The target is ribosome-binding factor A, a bacterial protein.

Target sequence: MSSIRQEKVGSLIKQELSMIFQREANMHYEGLFITVTQVRMSPDLGSAKIYLSFMAVKDPEEALKVVKKESNWTRRTLAGIIGKQVRRIPELNFYIDDSLDYYDAVEKALKG

Starting minibinder sequence: HPSEEERRLLQEIYVMRAYFGLFLAENKGMERARAIYERFRKIDYEALPARELLRKVKEMRLLEQEIAAAQ

Predicted complex (target, then binder):
Amino acid sequence: MSSIRQEKVGSLIKQELSMIFQREANMHYEGLFITVTQVRMSPDLGSAKIYLSFMAVKDPEEALKVVKKESNWTRRTLAGIIGKQVRRIPELNFYIDDSLDYYDAVEKALKG
Amino acid sequence: HPSEEERRLLQEIYVMRAYFGLFLAENKGMERARAIYERFRKIDYEALPARELLRKVKEMRLLEQEIAAAQ
Repeated sequence: MSSIRQEKVGSLIKQELSMIFQREANMHYEGLFITVTQVRMSPDLGSAKIYLSFMAVKDPEEALKVVKKESNWTRRTLAGIIGKQVRRIPELNFYIDDSLDYYDAVEKALKG
Repeated sequence: HPSEEERRLLQEIYVMRAYFGLFLAENKGMERARAIYERFRKIDYEALPARELLRKVKEMRLLEQEIAAAQ
């Protein structure tokens, strides 16, 4: 169960991390195709669980290590983008999401 | 012309199609995966609505998981 503020900050981080991973894939993430499927904020907004799906990789755990290696750079880059919109930049914790439930959520969001 | 979401879904499809082509060229066997891949190659994705693009992406991700489990 999460608050409205947790949801708003989580959505902001999801959006901005998605853009970072897309723009910086070749320079910082070894060309990986990375989808942010979910961001879950802690209640105090001090940490964020970032769920990632990797496309076209032989070993998702090795891909995750690439992202974790760049964690400090990623967090600083995020801070430069959203630093005036949040009270503090959360610690980022990255996890694999191979459930594919993300695509069902995207389909539901396409309601028209 | 496609929406931003349709453009991203098309990008995912084309990345996956290229990945399957390269992987299957380098690996013998996997006849079920090859048959599925040949069907993927024949689809005109630019003609599909967003919901169908999503379903195809999910199908490709399931095939990707099947290939990974076989190794």

All structures and outcomes here come from comparing computer predictions, and none has been measured.

## Mutant 1: E12→I

E12, in the binder's first helix, rests against the target's F33 and M55 and hydrogen-bonds to its Y103. Relative to the starting design, E12→I makes the predicted interaction much weaker. The mutant cannot be placed on the target with confidence. Isoleucine's side chain cannot hydrogen-bond, so losing the link to Y103 is a plausible cause.

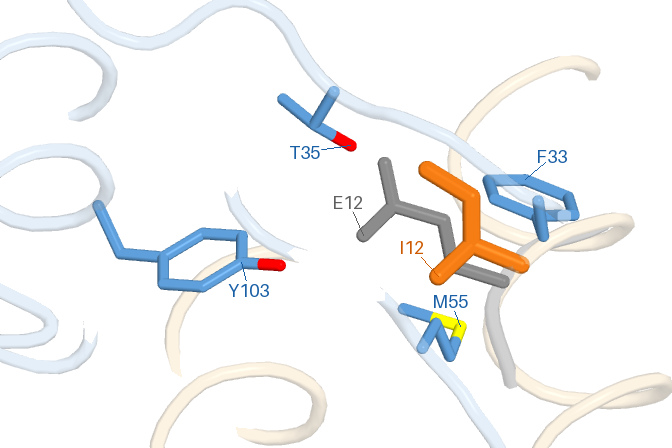
E12→I laid onto the earlier pose, with the old side chain in gray, the new one in orange and target residues F33, T35, M55 and Y103 in blue. Throughout, dashed lines are the polar contacts of just the one model drawn; a bond that most other predictions lack is treated as absent in the text.

## Mutant 2: R61→N

R61, in the binder's third helix, hydrogen-bonds to the target's S53, Y103 and F54 backbone while lying against M55, L100 and Y103. Carrying R61→N, the design is predicted to be a weaker binder than the start. No reliable pose emerges, but asparagine is probably too short to span this network.

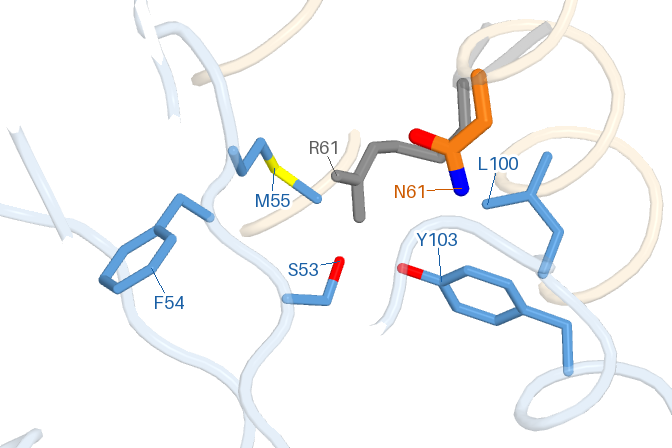
R61→N overlaid on the earlier pose, with target S53, F54, M55, L100 and Y103.

## Mutant 3: Y19→E

The binder's Y19 leans on A56 in a target loop. Y19→E weakens predicted binding. Its new contacts are uncertain, though a charged carboxylate is likely a poorer cover for alanine's methyl group than an aromatic ring.

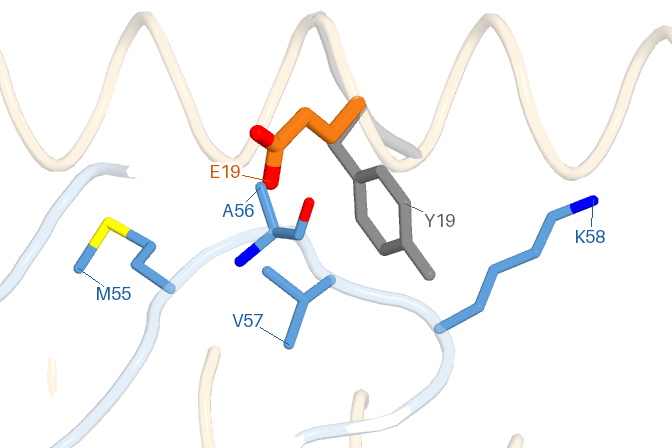
Y19→E overlaid on the earlier pose, with target M55, A56, V57 and K58.

## Mutant 4: R51→A

The binder's R51 forms a salt bridge with E107 on a target helix. With R51→A, the binder is expected to bind less tightly. Its placement becomes unclear, and the simplest explanation is that alanine has no charge to pair with E107.

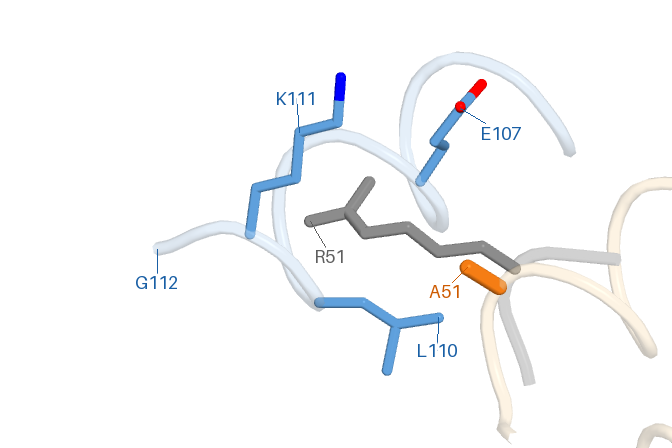
R51→A beside target E107, L110, K111 and G112.

## Mutant 5: M16→K + R17→G + L62→R

On the binder, M16 touches target M55 and A56, L62 touches target L100, and R17 has no steady partner. Predicted binding after M16→K + R17→G + L62→R is weaker, with no dependable pose. Two nonpolar contact residues become charged, and glycine tends to loosen a helix, so any of the three mutations could contribute.

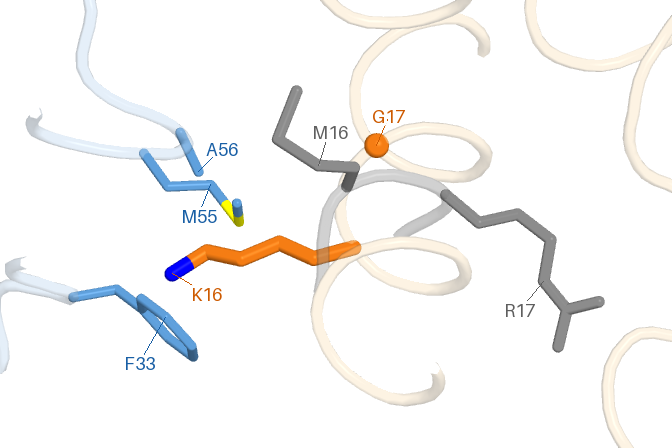
M16→K + R17→G overlaid on the earlier pose, with target F33, M55 and A56.

## Mutant 6: R51→H + R61→F + E64→A

The binder's R51 pairs with target E107, its R61 bonds to target S53, F54 and Y103, and its E64 hydrogen-bonds to the backbone of target A56. Relative to the start, still the best design so far, R51→H + R61→F + E64→A makes the modelled interaction much weaker. The complex is poorly defined. Giving up several polar links at once probably explains the drop, though their shares cannot be separated here.

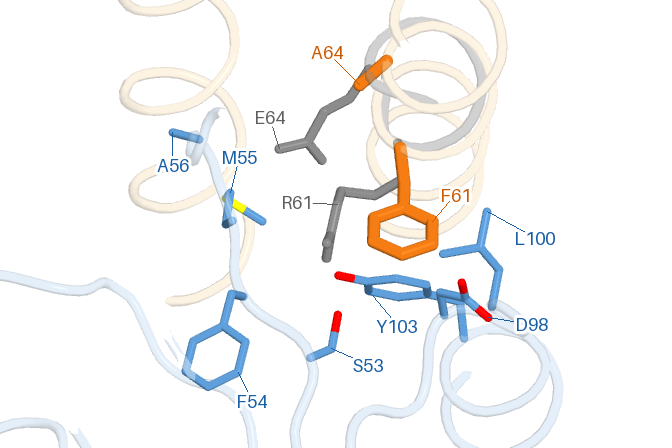
R61→F + E64→A overlaid on the earlier pose, with target residues including S53, F54, A56 and Y103.

## Mutant 7: L54→Y

The binder's L54 nestles among Y103, V106, E107 and L110, along one face of a target helix. Carrying L54→Y, the design is predicted to be a far weaker binder than the start. It has no convincing pose, perhaps because a site that fits leucine lacks room for a long, rigid ring.

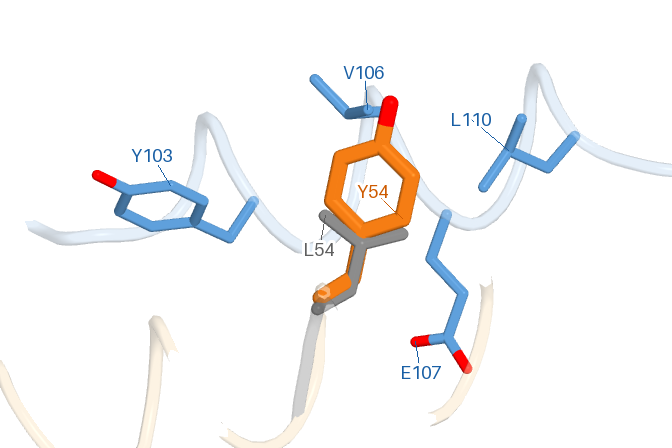
L54→Y overlaid on the earlier pose, with target Y103, V106, E107 and L110.

## Mutant 8: M16→L + Y19→F + K56→I

The binder's M16 contacts target M55 and A56, its Y19 also meets A56, and its K56 makes no lasting contact. M16→L + Y19→F + K56→I strengthens predicted binding, and all three carry forward in the new best design so far.

L16 now touches only target M55, F19 stays on target A56, and I56 has no steady partner. Elsewhere, the binder's K58 loses a salt bridge to target D104. These contacts do not explain the gain, and no single mutation can be credited.

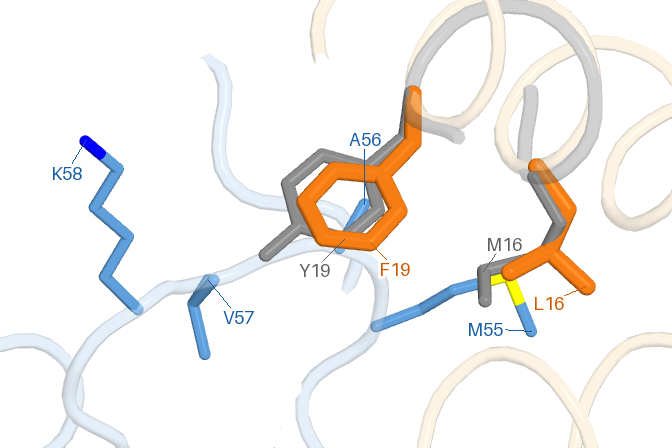
M16→L + Y19→F beside target M55, A56, V57 and K58.

## Mutant 9: V15→R + F19→E + P49→S

The binder's V15 sits against target F33 and M55, and its F19 against target A56, while P49 lies in a binder loop without a regular target contact. With V15→R + F19→E + P49→S, the binder is expected to bind much less tightly than the best design so far. Its position is unresolved. Placing two charges against nonpolar surface is a likely cause, although the loop mutation may also matter.

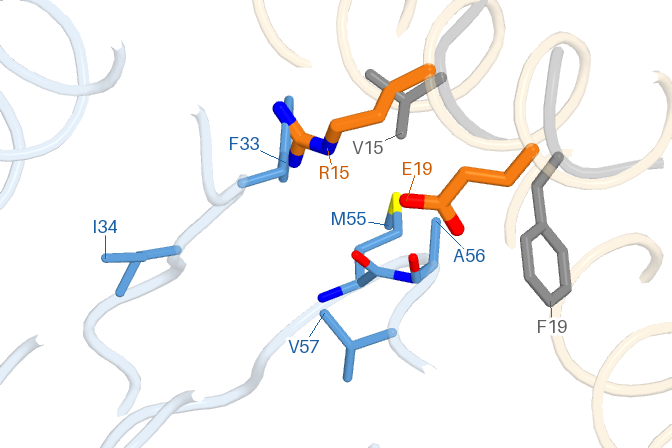
V15→R + F19→E overlaid on the earlier pose, with target F33, I34, M55, A56 and V57.

## Mutant 10: F19→Y

The binder's F19 rests on target A56, and F19→Y returns it to the starting residue. Computed binding after this mutation is stronger, so tyrosine stays in the best design so far. Y19 touches the same A56, leaving the gain unexplained by contacts. Its hydroxyl may simply suit a position partly exposed to water.

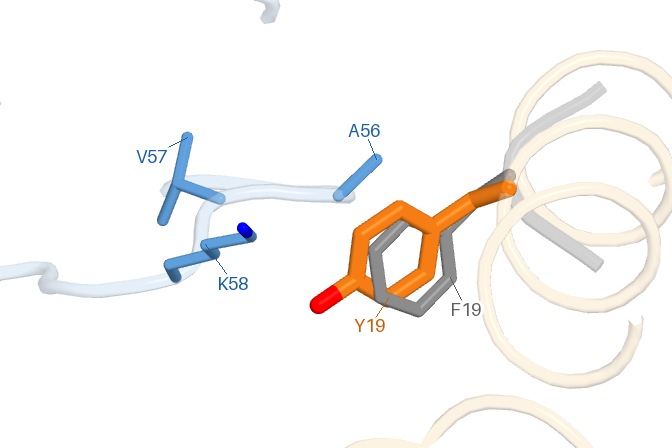
F19→Y beside target A56, V57 and K58.

## Mutant 11: A68→L

A68, near the end of the binder's third helix, has no consistent contact with the target. Relative to the best design so far, A68→L makes the predicted interaction stronger, and it is kept. L68 reaches the target's K58 and P60. The longer side chain probably extends the interface by meeting proline's ring and the nonpolar stretch of lysine.

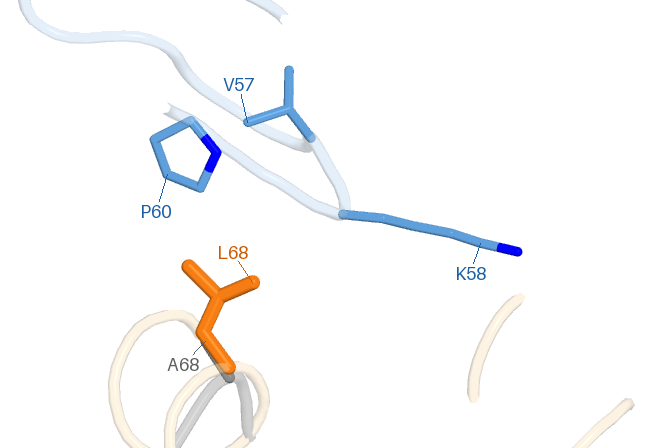
A68→L beside target V57, K58 and P60.

## Mutant 12: R61→F

The binder's R61 still hydrogen-bonds to target S53, Y103 and the F54 backbone. Carrying R61→F, this time on its own, the design is predicted to be a much weaker binder than the best so far. No trustworthy pose results. Phenylalanine offers bulk without side-chain hydrogen bonds, and asparagine offered polarity without length, which suggests that this site needs both reach and hydrogen-bond donors.

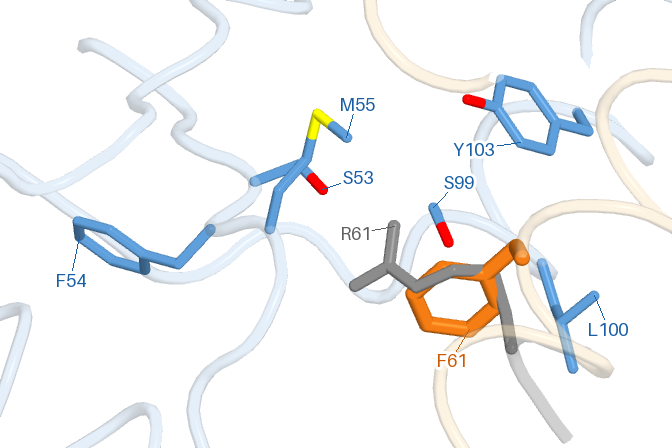
R61→F among target residues including S53, F54, M55, L100 and Y103.

## Mutant 13: V15→R

The binder's V15 lies on the nonpolar patch formed by target F33 and M55. V15→R alone greatly weakens modelled binding and leaves the pose in doubt. Arginine is probably too large and too charged for this spot. That could be enough to account for mutant 9, without clearing its other mutations.

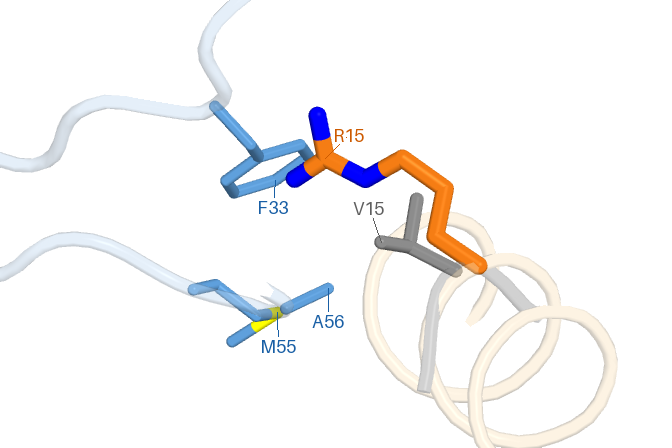
V15→R overlaid on the earlier pose, with target F33, M55 and A56.

## Mutant 14: E12→L

The binder's E12 touches target F33 and M55 and holds its hydrogen bond to target Y103. With E12→L, the binder is expected to bind far less tightly. Its contacts cannot be read reliably. Leucine and isoleucine fare alike, suggesting that nonpolar contact cannot replace glutamate's polar tip.

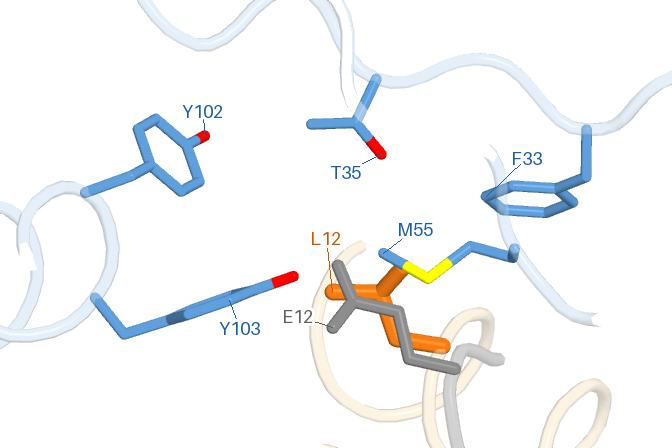
E12→L beside target F33, T35, M55, Y102 and Y103.

## Mutant 15: L16→F

The binder's L16 sits against target M55. Predicted binding after L16→F is weaker. F16 still meets M55, and the binder's L62 even gains a contact with target L100, so the contacts do not account for the loss. The ring may fit less comfortably than leucine.

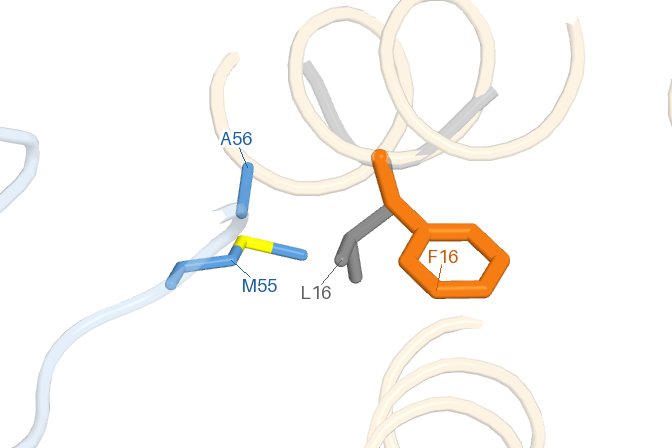
L16→F beside target M55 and A56.

## Mutant 16: V57→E

The binder's V57 presses against target Y103. Relative to the best design so far, V57→E makes the computed interaction much weaker, with no clear bound arrangement. Glutamate would probably have to shed water to sit beside the ring, and it might disturb the hydrogen bonds that Y103 makes with the binder's E12 and R61.

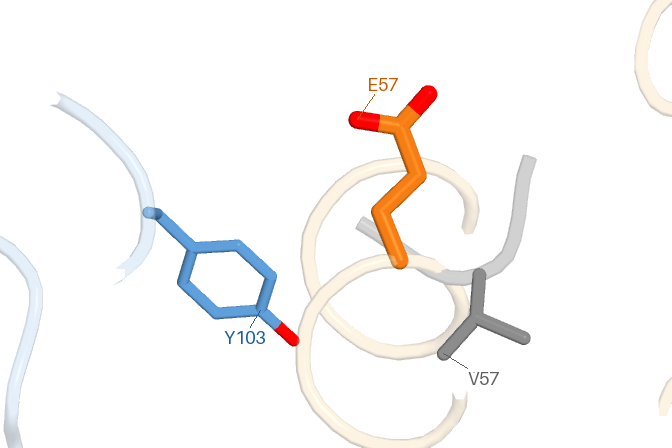
V57→E beside target Y103.

## Mutant 17: I56→K

The binder's I56 has no steady target partner, and I56→K restores the starting lysine. Carrying it, the design is predicted to be a stronger binder than the best so far, and takes its place. K56 has no steady partner either, so any benefit seems indirect. Lysine may be better suited than isoleucine to a water-facing position on a helix.

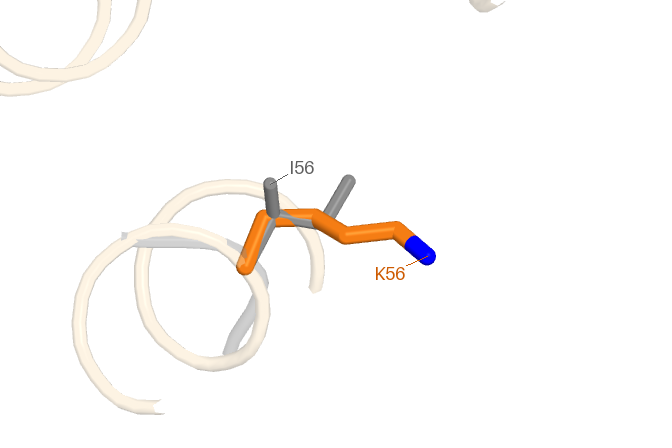
I56→K, with no target residue close enough to be drawn.

## Mutant 18: L9→Y

L9, in the binder's first helix, only grazes target V106 and L110. L9→Y greatly weakens predicted binding. Y9 brushes the same pair just as lightly, but contacts shift elsewhere. The binder's A50 loses target L110, its R51 gains contact with target G112 and a hydrogen bond to that residue's backbone, and its R55 settles against target E107. The larger ring may nudge the target helix out of its preferred fit, a cost the added contacts apparently do not offset.

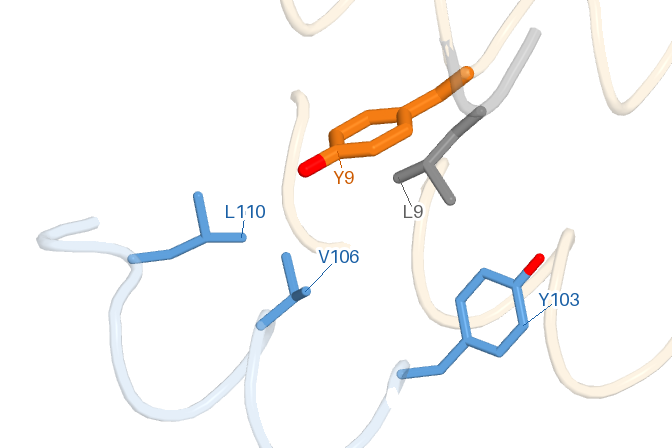
L9→Y beside target Y103, V106 and L110.

## The best design and what the target favors

Mutant 17 ranks highest overall, with this sequence: HPSEEERRLLQEIYVLRAYFGLFLAENKGMERARAIYERFRKIDYEALPARELLRKVKEMRLLEQEILAAQ

It differs from the start by M16→L + A68→L, since positions 19 and 56 return to their original residues. Its predicted binding is much stronger than the start's, and its interface is modelled with confidence. Of the two mutations, only A68→L is tested alone.

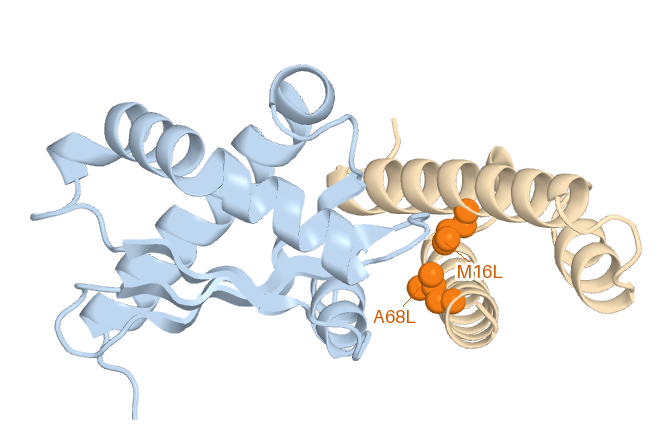
The whole final complex, with the target in pale blue, the binder in pale orange and the side chains changed by M16→L + A68→L as orange spheres.

The predictions favor a binder that surrounds the target's Y103. On the binder, that means glutamate at 12 to hydrogen-bond to it, arginine at 61 to link it with target S53 and the F54 backbone, and compact nonpolar side chains at 54 and 57 to lie against it. Nearby, arginine at binder position 51 complements target E107.

Across the rest of the site, they favor a small nonpolar residue at binder position 15 for target F33 and M55, leucine over phenylalanine at 16, tyrosine at 19 for target A56, and leucine at 68 to reach target K58 and P60. Away from the interface, lysine is preferred to isoleucine at binder position 56.

The predictions argue against stripping the polar groups from binder positions 12, 51 and 61, shortening the side chain at 61, putting charge at 15, 19 or 57, and replacing the leucines at 9, 16 or 54 with aromatic rings.